Binder variants against very short patch repair endonuclease

The target is bacterial very short patch repair endonuclease: MSRQRTANTAPETRLRKLLHARGLRFRTEYVVDGLPRRRVDIVFTRVRLAVLVDGCFWHGCPEHCVTPKSNTAWWTAKIQTNRQRDRDTDARLAALGWSVLRIWEHTPPESAADTVERAYRALID

The starting binder is: SKLQELRAGGPRAFRRWFRRQLRGFRRYIRERDPDEAPPEQVAEDYRIFHEIMRDFRERAQAAAQ

Predicted starting complex, target first:
């Protein structure tokens, strides 16, 4: 029997709820044509805005990155691979006509929603 | 610091944080080109990931005493 999830779910879920409450319409976990392996967390297809929410641990957040005591070389290489992949994803989305916005998962959800809405509104005009 | 936050939140906070890191790691594996990492490397990466998470758990819980 499935258990009900706790109210303290992923920060991305809180952001989605705030965007929905603001009357914005978007899709989640979206696969853009031409990028089959790269899911985008939040997209506004009408204005071609792609929003990616980056985890602090795996994307090297300067404020919240915690260095492991062992396996430091492996971890460092993983972070560099993610950074390279992020740059590649951004470039390929841009080449396909998308605007790209990256937000750290640690950003307060209200601030993140303000940033996303501002970007969306700028693309409408 | 993140380690101090995990210490203050106890085992449940650590478990929630761990699940988020595991989800992110699984996403990293899923988005990788198949030729970049053969299956044996993926298995090794999972072993290392769990070793690092175990280290963080021990460090967070040791300070709770």
């Amino acid at each position: 029997m499935s258990r009900q999830r706790t109210a303290n779910t992923a920060p991305e879920t809180r952001l989605r709820k705030l965007l929905h409450a603001r009357g914005l319409r978007f899709r989640t976990e979206y696969v853009v044509d031409g990028l089959p392996r790269r899911r985008v967390d939040i997209v506004f297809t009408r204005v071609r805005l792609a929003v990616l929410v980056d985890g602090c641990f795996w994307h090297g957040c300067p404020e919240h990155c915690v260095t492991p005591k062992s396996n430091t070389a492996w971890w460092t290489a993983k972070i560099q691979t993610n950074r390279q992949r992020d740059r590649d994803t951004d470039a390929r989305l841009a080449a396909l006509g998308w605007s790209v916005l990256r937000i750290w998962e640690h950003t307060p959800p209200e601030s993140a929603a303000d940033t996303v809405e501002r970007a969306y509104r700028a693309l409408i005009d | 610091s993140k380690l101090q936050e995990l210490r203050a939140g106890g085992p449940r906070a650590f478990r929630r944080w761990f699940r988020r890191q595991l989800r992110g790691f699984r996403r990293y594996i899923r988005e990788r080109d198949p030729d970049e990492a053969p299956p044996e490397q993926v298995a090794e990466d999972y072993r290392i990931f769990h070793e690092i998470m175990r280290d963080f758990r021990e460090r967070a819980q040791a300070a709770a005493q």

All structures and binding outcomes here are predictions, and none comes from a measurement.

1. What does Asp45→Phe, in the binder's third helix, do to binding? The swap is predicted to be very harmful. Asp45 forms a salt bridge with target Lys78 and both rests against and hydrogen-bonds to target Trp74. The variant cannot be placed reliably on the target, plausibly because a bulky, uncharged ring supplies neither polar interaction. The starting binder remains the best design so far.

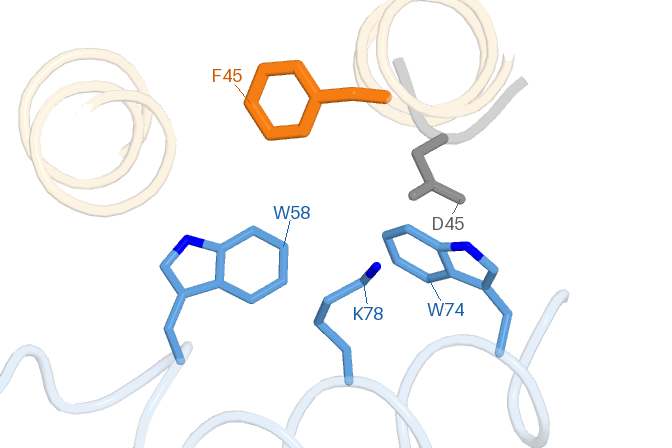
Asp45→Phe laid onto the earlier pose, with the old side chain gray, the new one orange, and target Trp58, Trp74 and Lys78 blue. These views use one predicted model apiece and draw its polar contacts as dashes; a bond that most other predictions lack is treated as absent in the text.

2. How does Arg27→Asn + Phe56→Val, in the second and third helices, compare with the start? The pair is predicted to be neutral. Asn27 gives up arginine's salt bridge to target Asp41 and its hydrogen bond to the backbone of target Arg39. Where Phe56 lies against target Phe57, Val66 and Pro68, valine reaches only Val66. The contacts do not explain why these losses cost so little, and neither swap is kept.

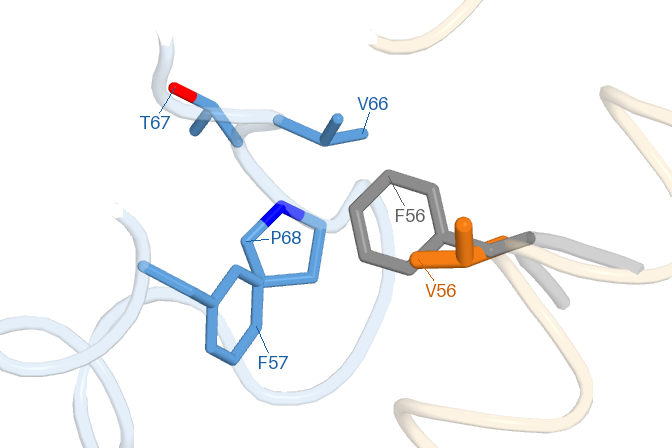
Phe56→Val beside target Phe57, Val66, Thr67 and Pro68.

3. Does Glu5→Asp + Arg27→Lys, in the first and second helices, make a difference? Computed binding stays about level. Glu5 only grazes target His64, so aspartate has little to lose. Lys27 retains the positive charge but makes only glancing contact with target Arg39 and Asp41, again suggesting that arginine's bonds are dispensable. The starting binder stays in place.

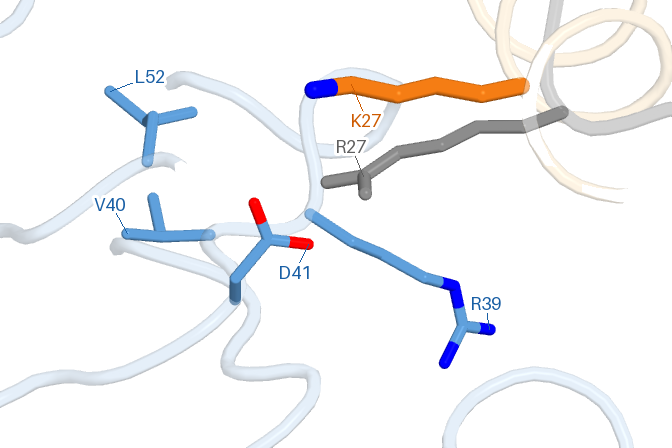
Arg27→Lys near target Arg39, Val40, Asp41 and Leu52.

4. What follows from Arg32→Ala, in the loop after the binder's second helix? This swap is expected to enhance affinity. Both side chains merely brush target Arg37 and Arg85, but removing a positive charge near those arginines may ease repulsion. Elsewhere, binder Glu31 settles against target Arg38, and binder Asp55 gains a hydrogen bond to target Ser70. The variant becomes the best design so far.

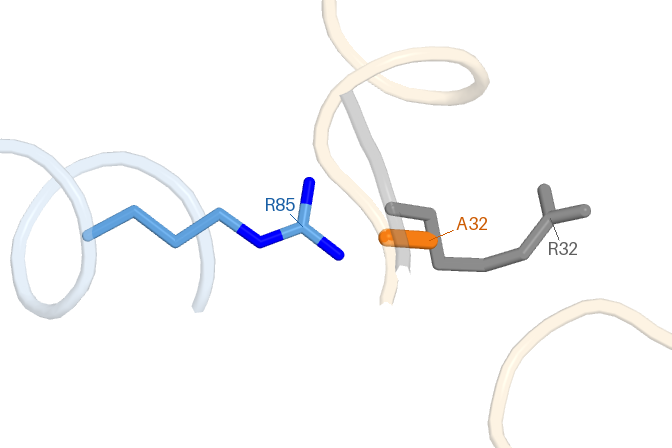
Arg32→Ala shown with target Arg85.

5. How does the binder fare with Gly24→Met in its second helix? It is expected to be a weaker binder. Methionine presses against target Trp58, which glycine hardly reaches. Binder Arg20 gains a salt bridge to target Glu105 and binder Gln21 a hydrogen bond to Trp58, while binder Asp55 loses its bond to target Ser70. The added bulk may shift how the helices sit, outweighing the new contacts. Gly24 stays.

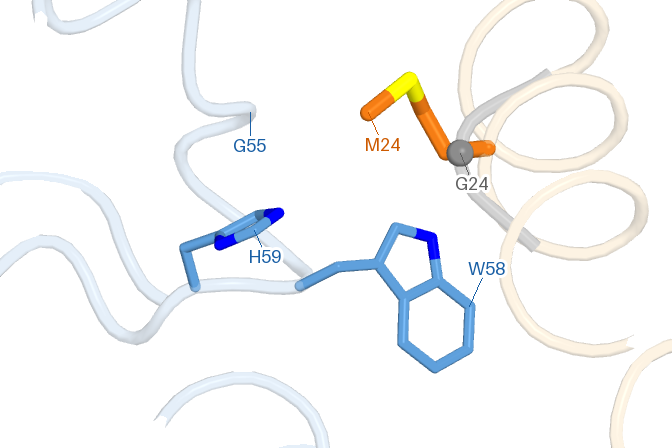
Gly24→Met beside target Gly55, Trp58 and His59.

6. What is the effect of Tyr28→Asp, one turn further along that helix? Computed binding goes down. Tyr28 lies against target Lys78, Thr81 and Arg85, and its backbone hydrogen-bonds to Arg85. Aspartate trades these for a hydrogen bond to target Asn82, while the backbone of binder Ala32 gains one to target Arg37. A short, charged side chain probably covers this surface too poorly, and the swap is dropped.

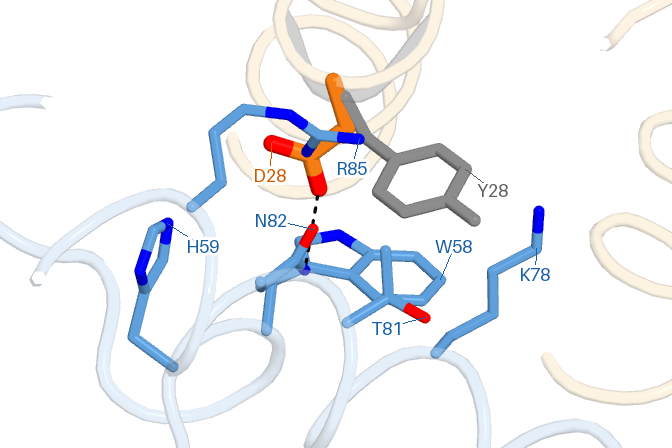
Tyr28→Asp among target Lys78, Thr81, Asn82 and Arg85.

7. What happens with Phe25→Leu + Tyr28→Met, both in the second helix? Together they are predicted to be beneficial. Leu25 holds on to target Trp58 but lacks phenylalanine's contact with target Trp74. Met28 leaves tyrosine's partners for target Trp58 and Asn82. The more adaptable hydrophobic side chains may fit better around Trp58, though neither swap can be credited alone. Both are carried forward.

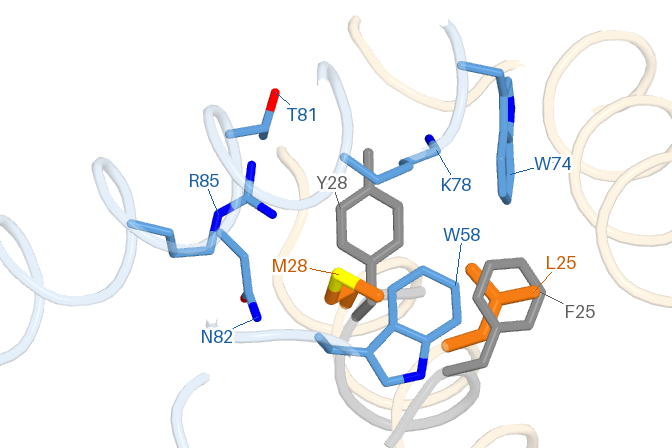
Phe25→Leu + Tyr28→Met with target Trp58, Trp74, Lys78, Asn82 and Arg85.

8. Does Phe56→Ile, in the third helix, alter binding? It is predicted to be helpful. Phenylalanine spans target Phe57, Val66, Thr67 and Pro68, whereas isoleucine meets only Val66. Binder Arg59 also comes near the like charge of target Lys69, and binder Glu31 parts from target Arg85. These contacts do not account for the gain, although a compact side chain might sit more easily against this target loop. Ile56 joins the best design so far.

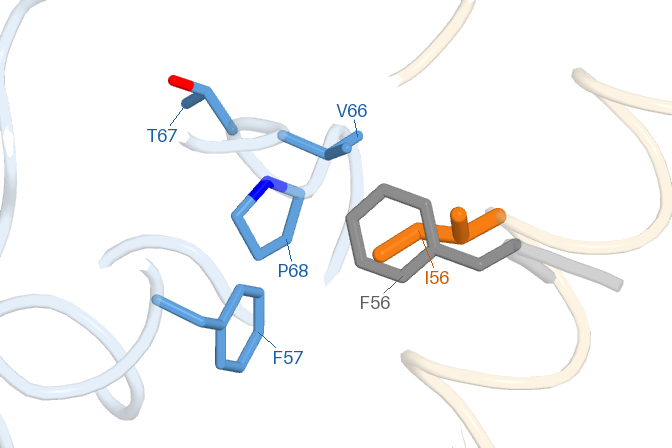
Phe56→Ile beside target Phe57, Val66, Thr67 and Pro68.

9. What comes of Leu3→Lys, near the start of the first helix? The swap is expected to reduce affinity. Leucine only skims target Val66, while lysine rests against it, as binder Trp17 now does too. The added contacts leave this outcome unexplained, and Leu3 is retained.

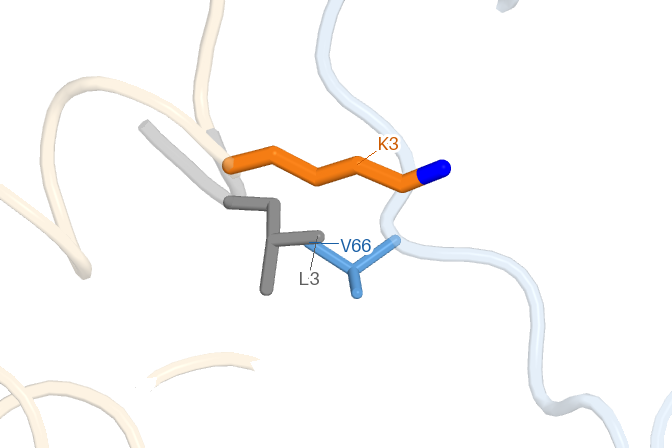
Leu3→Lys next to target Val66.

10. How does Gln21→Phe, in the second helix, turn out? It is predicted to be strongly deleterious. Gln21 sits against target Phe57, and its backbone hydrogen-bonds to target Trp58. No dependable bound arrangement emerges for the variant, so its contacts are unknown. One possibility is that a rigid ring cannot fit where the slimmer glutamine approaches these aromatic residues. Gln21 stays.

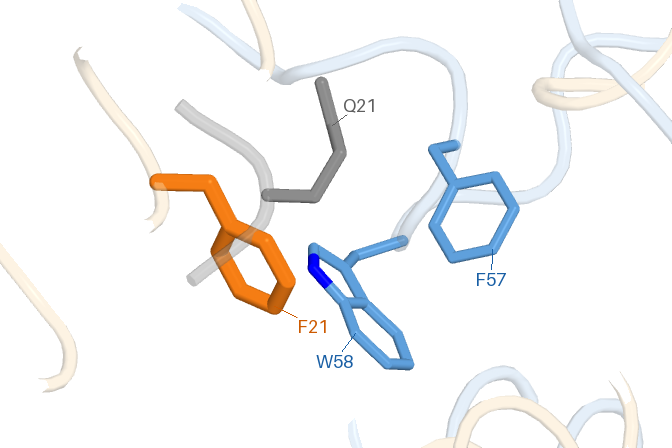
Gln21→Phe laid onto the earlier pose, with target Phe57 and Trp58.

11. What does Lys2→Phe + Trp17→Met, in the first and second helices, bring? Computed binding goes down sharply. Phe2 touches target Val66 as lysine does, but Met17 has no lasting contact to replace tryptophan's with target Phe57. Binder Glu31 regains target Arg85. Either the lost aromatic packing or the replacement of a flexible, charged residue at position 2 could matter, and this trial cannot separate them. Neither swap is kept.

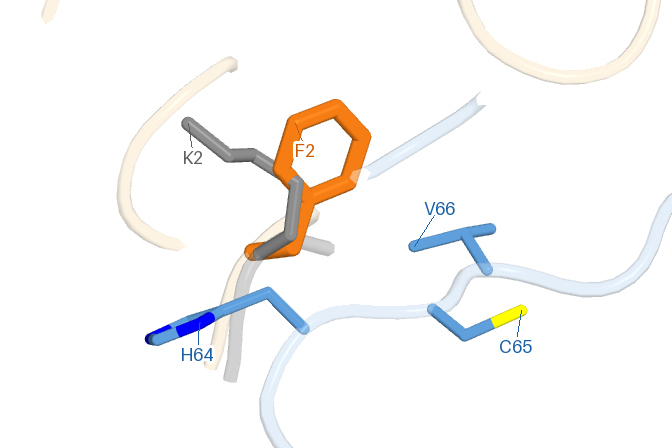
Lys2→Phe near target His64, Cys65 and Val66.

12. Where does Ile52→Val + Ile56→Arg, both in the third helix, leave the design? It is expected to be a much weaker binder. Ile52 nestles among target Pro68, Asn71 and Trp74, while the shorter valine reaches only Pro68. Arg56 contacts target Phe57 and Val66 and hydrogen-bonds to the Val66 backbone, yet binder Lys2, Arg20 and Arg59 lose their respective holds on target Val66, Pro11 and Thr67. Thinner packing, a long charged side chain or both may unsettle the interface. Both isoleucines remain.

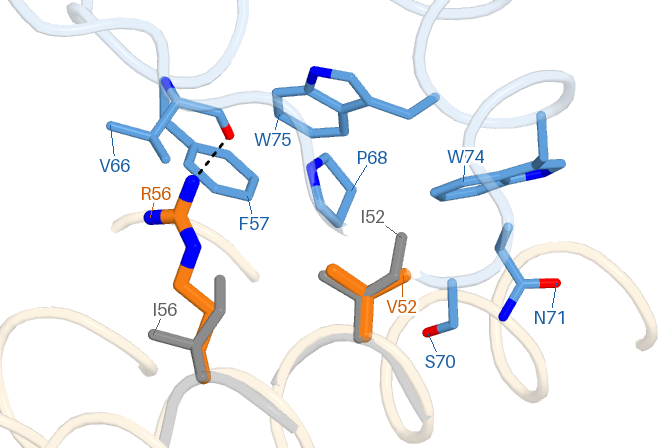
Ile52→Val + Ile56→Arg with target Phe57, Val66, Pro68, Asn71 and Trp74.

13. Does Asp33→Gln, in the loop between the second and third helices, matter? It is predicted to be harmless. Aspartate has only a marginal contact with target Arg37, and glutamine has no stable partner. The backbone hydrogen bond from binder Ala32 to Arg37 also disappears, which suggests that it contributes little. The best design so far is unchanged.

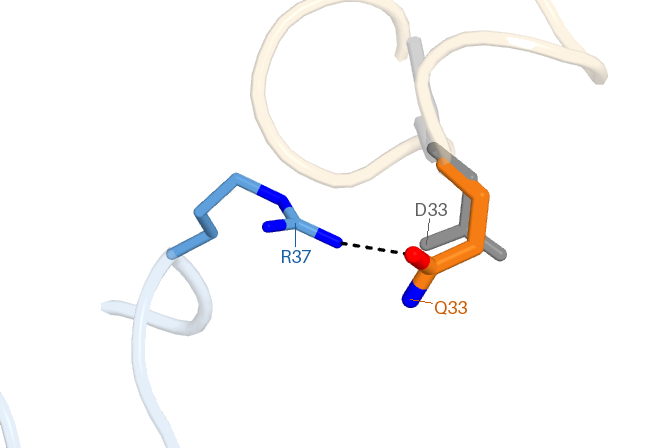
Asp33→Gln shown with target Arg37.

14. What results from Arg16→Tyr + Trp17→Met, neighbors in the second helix? Affinity is expected to stay much the same. Tyr16 lies against target Asn8 as arginine does, and Met17 again loses target Phe57. Binder Lys2 picks up target His64, and binder Arg20 forms a salt bridge with target Glu12. Losing Trp17 thus seems tolerable here, pointing toward Lys2→Phe or the combination in trial 11, although Tyr16 could be compensating. The pair is not adopted.

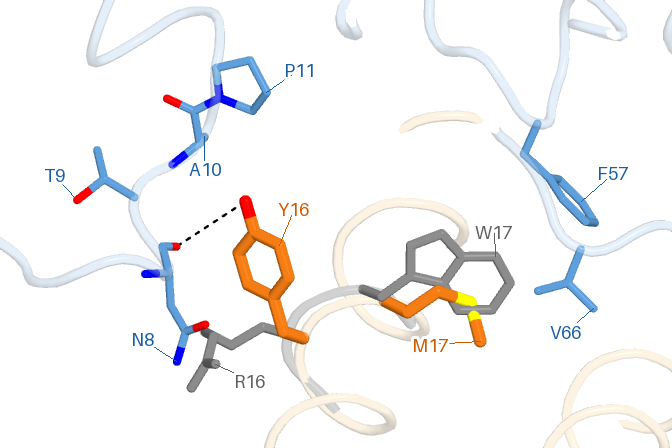
Arg16→Tyr + Trp17→Met near target Asn8, Pro11, Phe57 and Val66.

15. How does binding respond to Glu51→His in the third helix? The swap is predicted to be neutral. Glutamate hydrogen-bonds to target Asn71, whereas histidine only brushes target Ser70 and Asn71. That bond may be worth little because water can satisfy the same groups. Glu51 is retained.

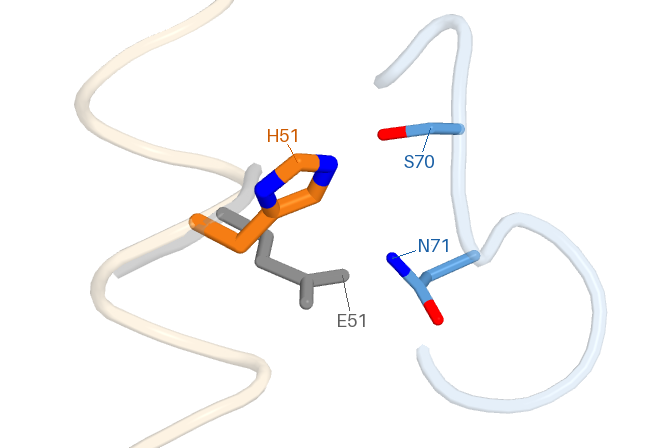
Glu51→His beside target Ser70 and Asn71.

16. What does Asp45→Ile do in the same helix? It is predicted to be harmful. Isoleucine still rests against target Trp74 but forms neither the hydrogen bond to it nor the salt bridge to target Lys78. Binder Met28 moves from target Asn82 to Lys78, binder Glu31 loses target Arg38, and binder Glu51 and Ile52 gain contacts with target Ser70 and Trp75, respectively. As in trial 1, a hydrophobic side chain seems a poor substitute for the carboxylate, and Asp45 stays.

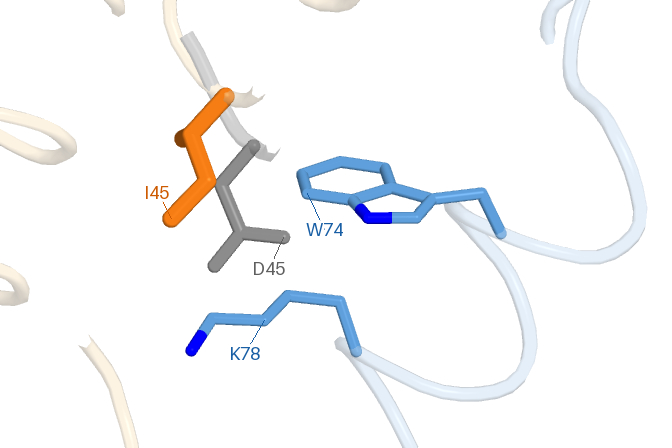
Asp45→Ile with target Trp74 and Lys78.

The best design overall comes from trial 8. It carries Phe25→Leu + Tyr28→Met + Arg32→Ala + Phe56→Ile and is expected to be a much stronger binder than the start.

Its sequence is: SKLQELRAGGPRAFRRWFRRQLRGLRRMIREADPDEAPPEQVAEDYRIFHEIMRDIRERAQAAAQ

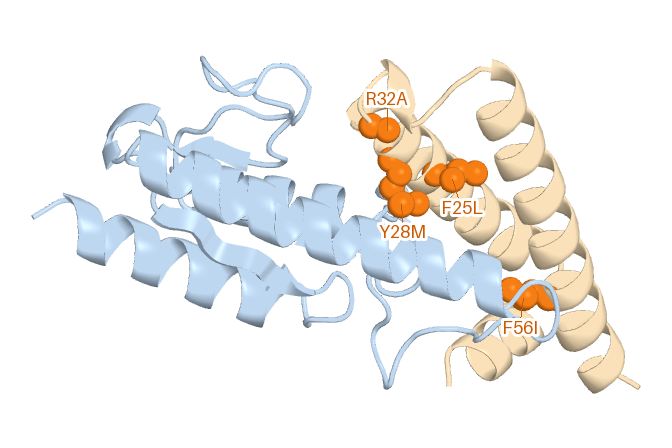
The whole final complex, with the target pale blue, the binder pale orange and the side chains that differ from the start as orange spheres.

The predictions favor a binder that covers the target's aromatic residues with well-fitted, mostly hydrophobic side chains. Binder Leu25, Met28 and Phe49 meet target Trp58, binder Gln21 and Met53 meet target Phe57, and binder Ile48 and Ile52 meet target Trp74. Positions 48, 49 and 53 are never varied, so their roles rest on contacts alone. Against target Val66, isoleucine is preferred to phenylalanine at binder position 56.

The clearest polar preference is for aspartate at binder position 45, paired with target Trp74 and Lys78. Near target Arg37 and Arg85, the predictions favor small, neutral alanine over arginine at binder position 32. The bonds made by binder Arg27 and Glu51 appear to matter less.

In the binder, the predictions argue against hydrophobic replacements for Asp45, phenylalanine at 21, methionine's bulk at 24, aspartate at 28 and lysine at 3, as well as the pairs Lys2→Phe + Trp17→Met and Ile52→Val + Ile56→Arg. On this target, suitable shape and charge appear to do more for computed binding than extra contacts do.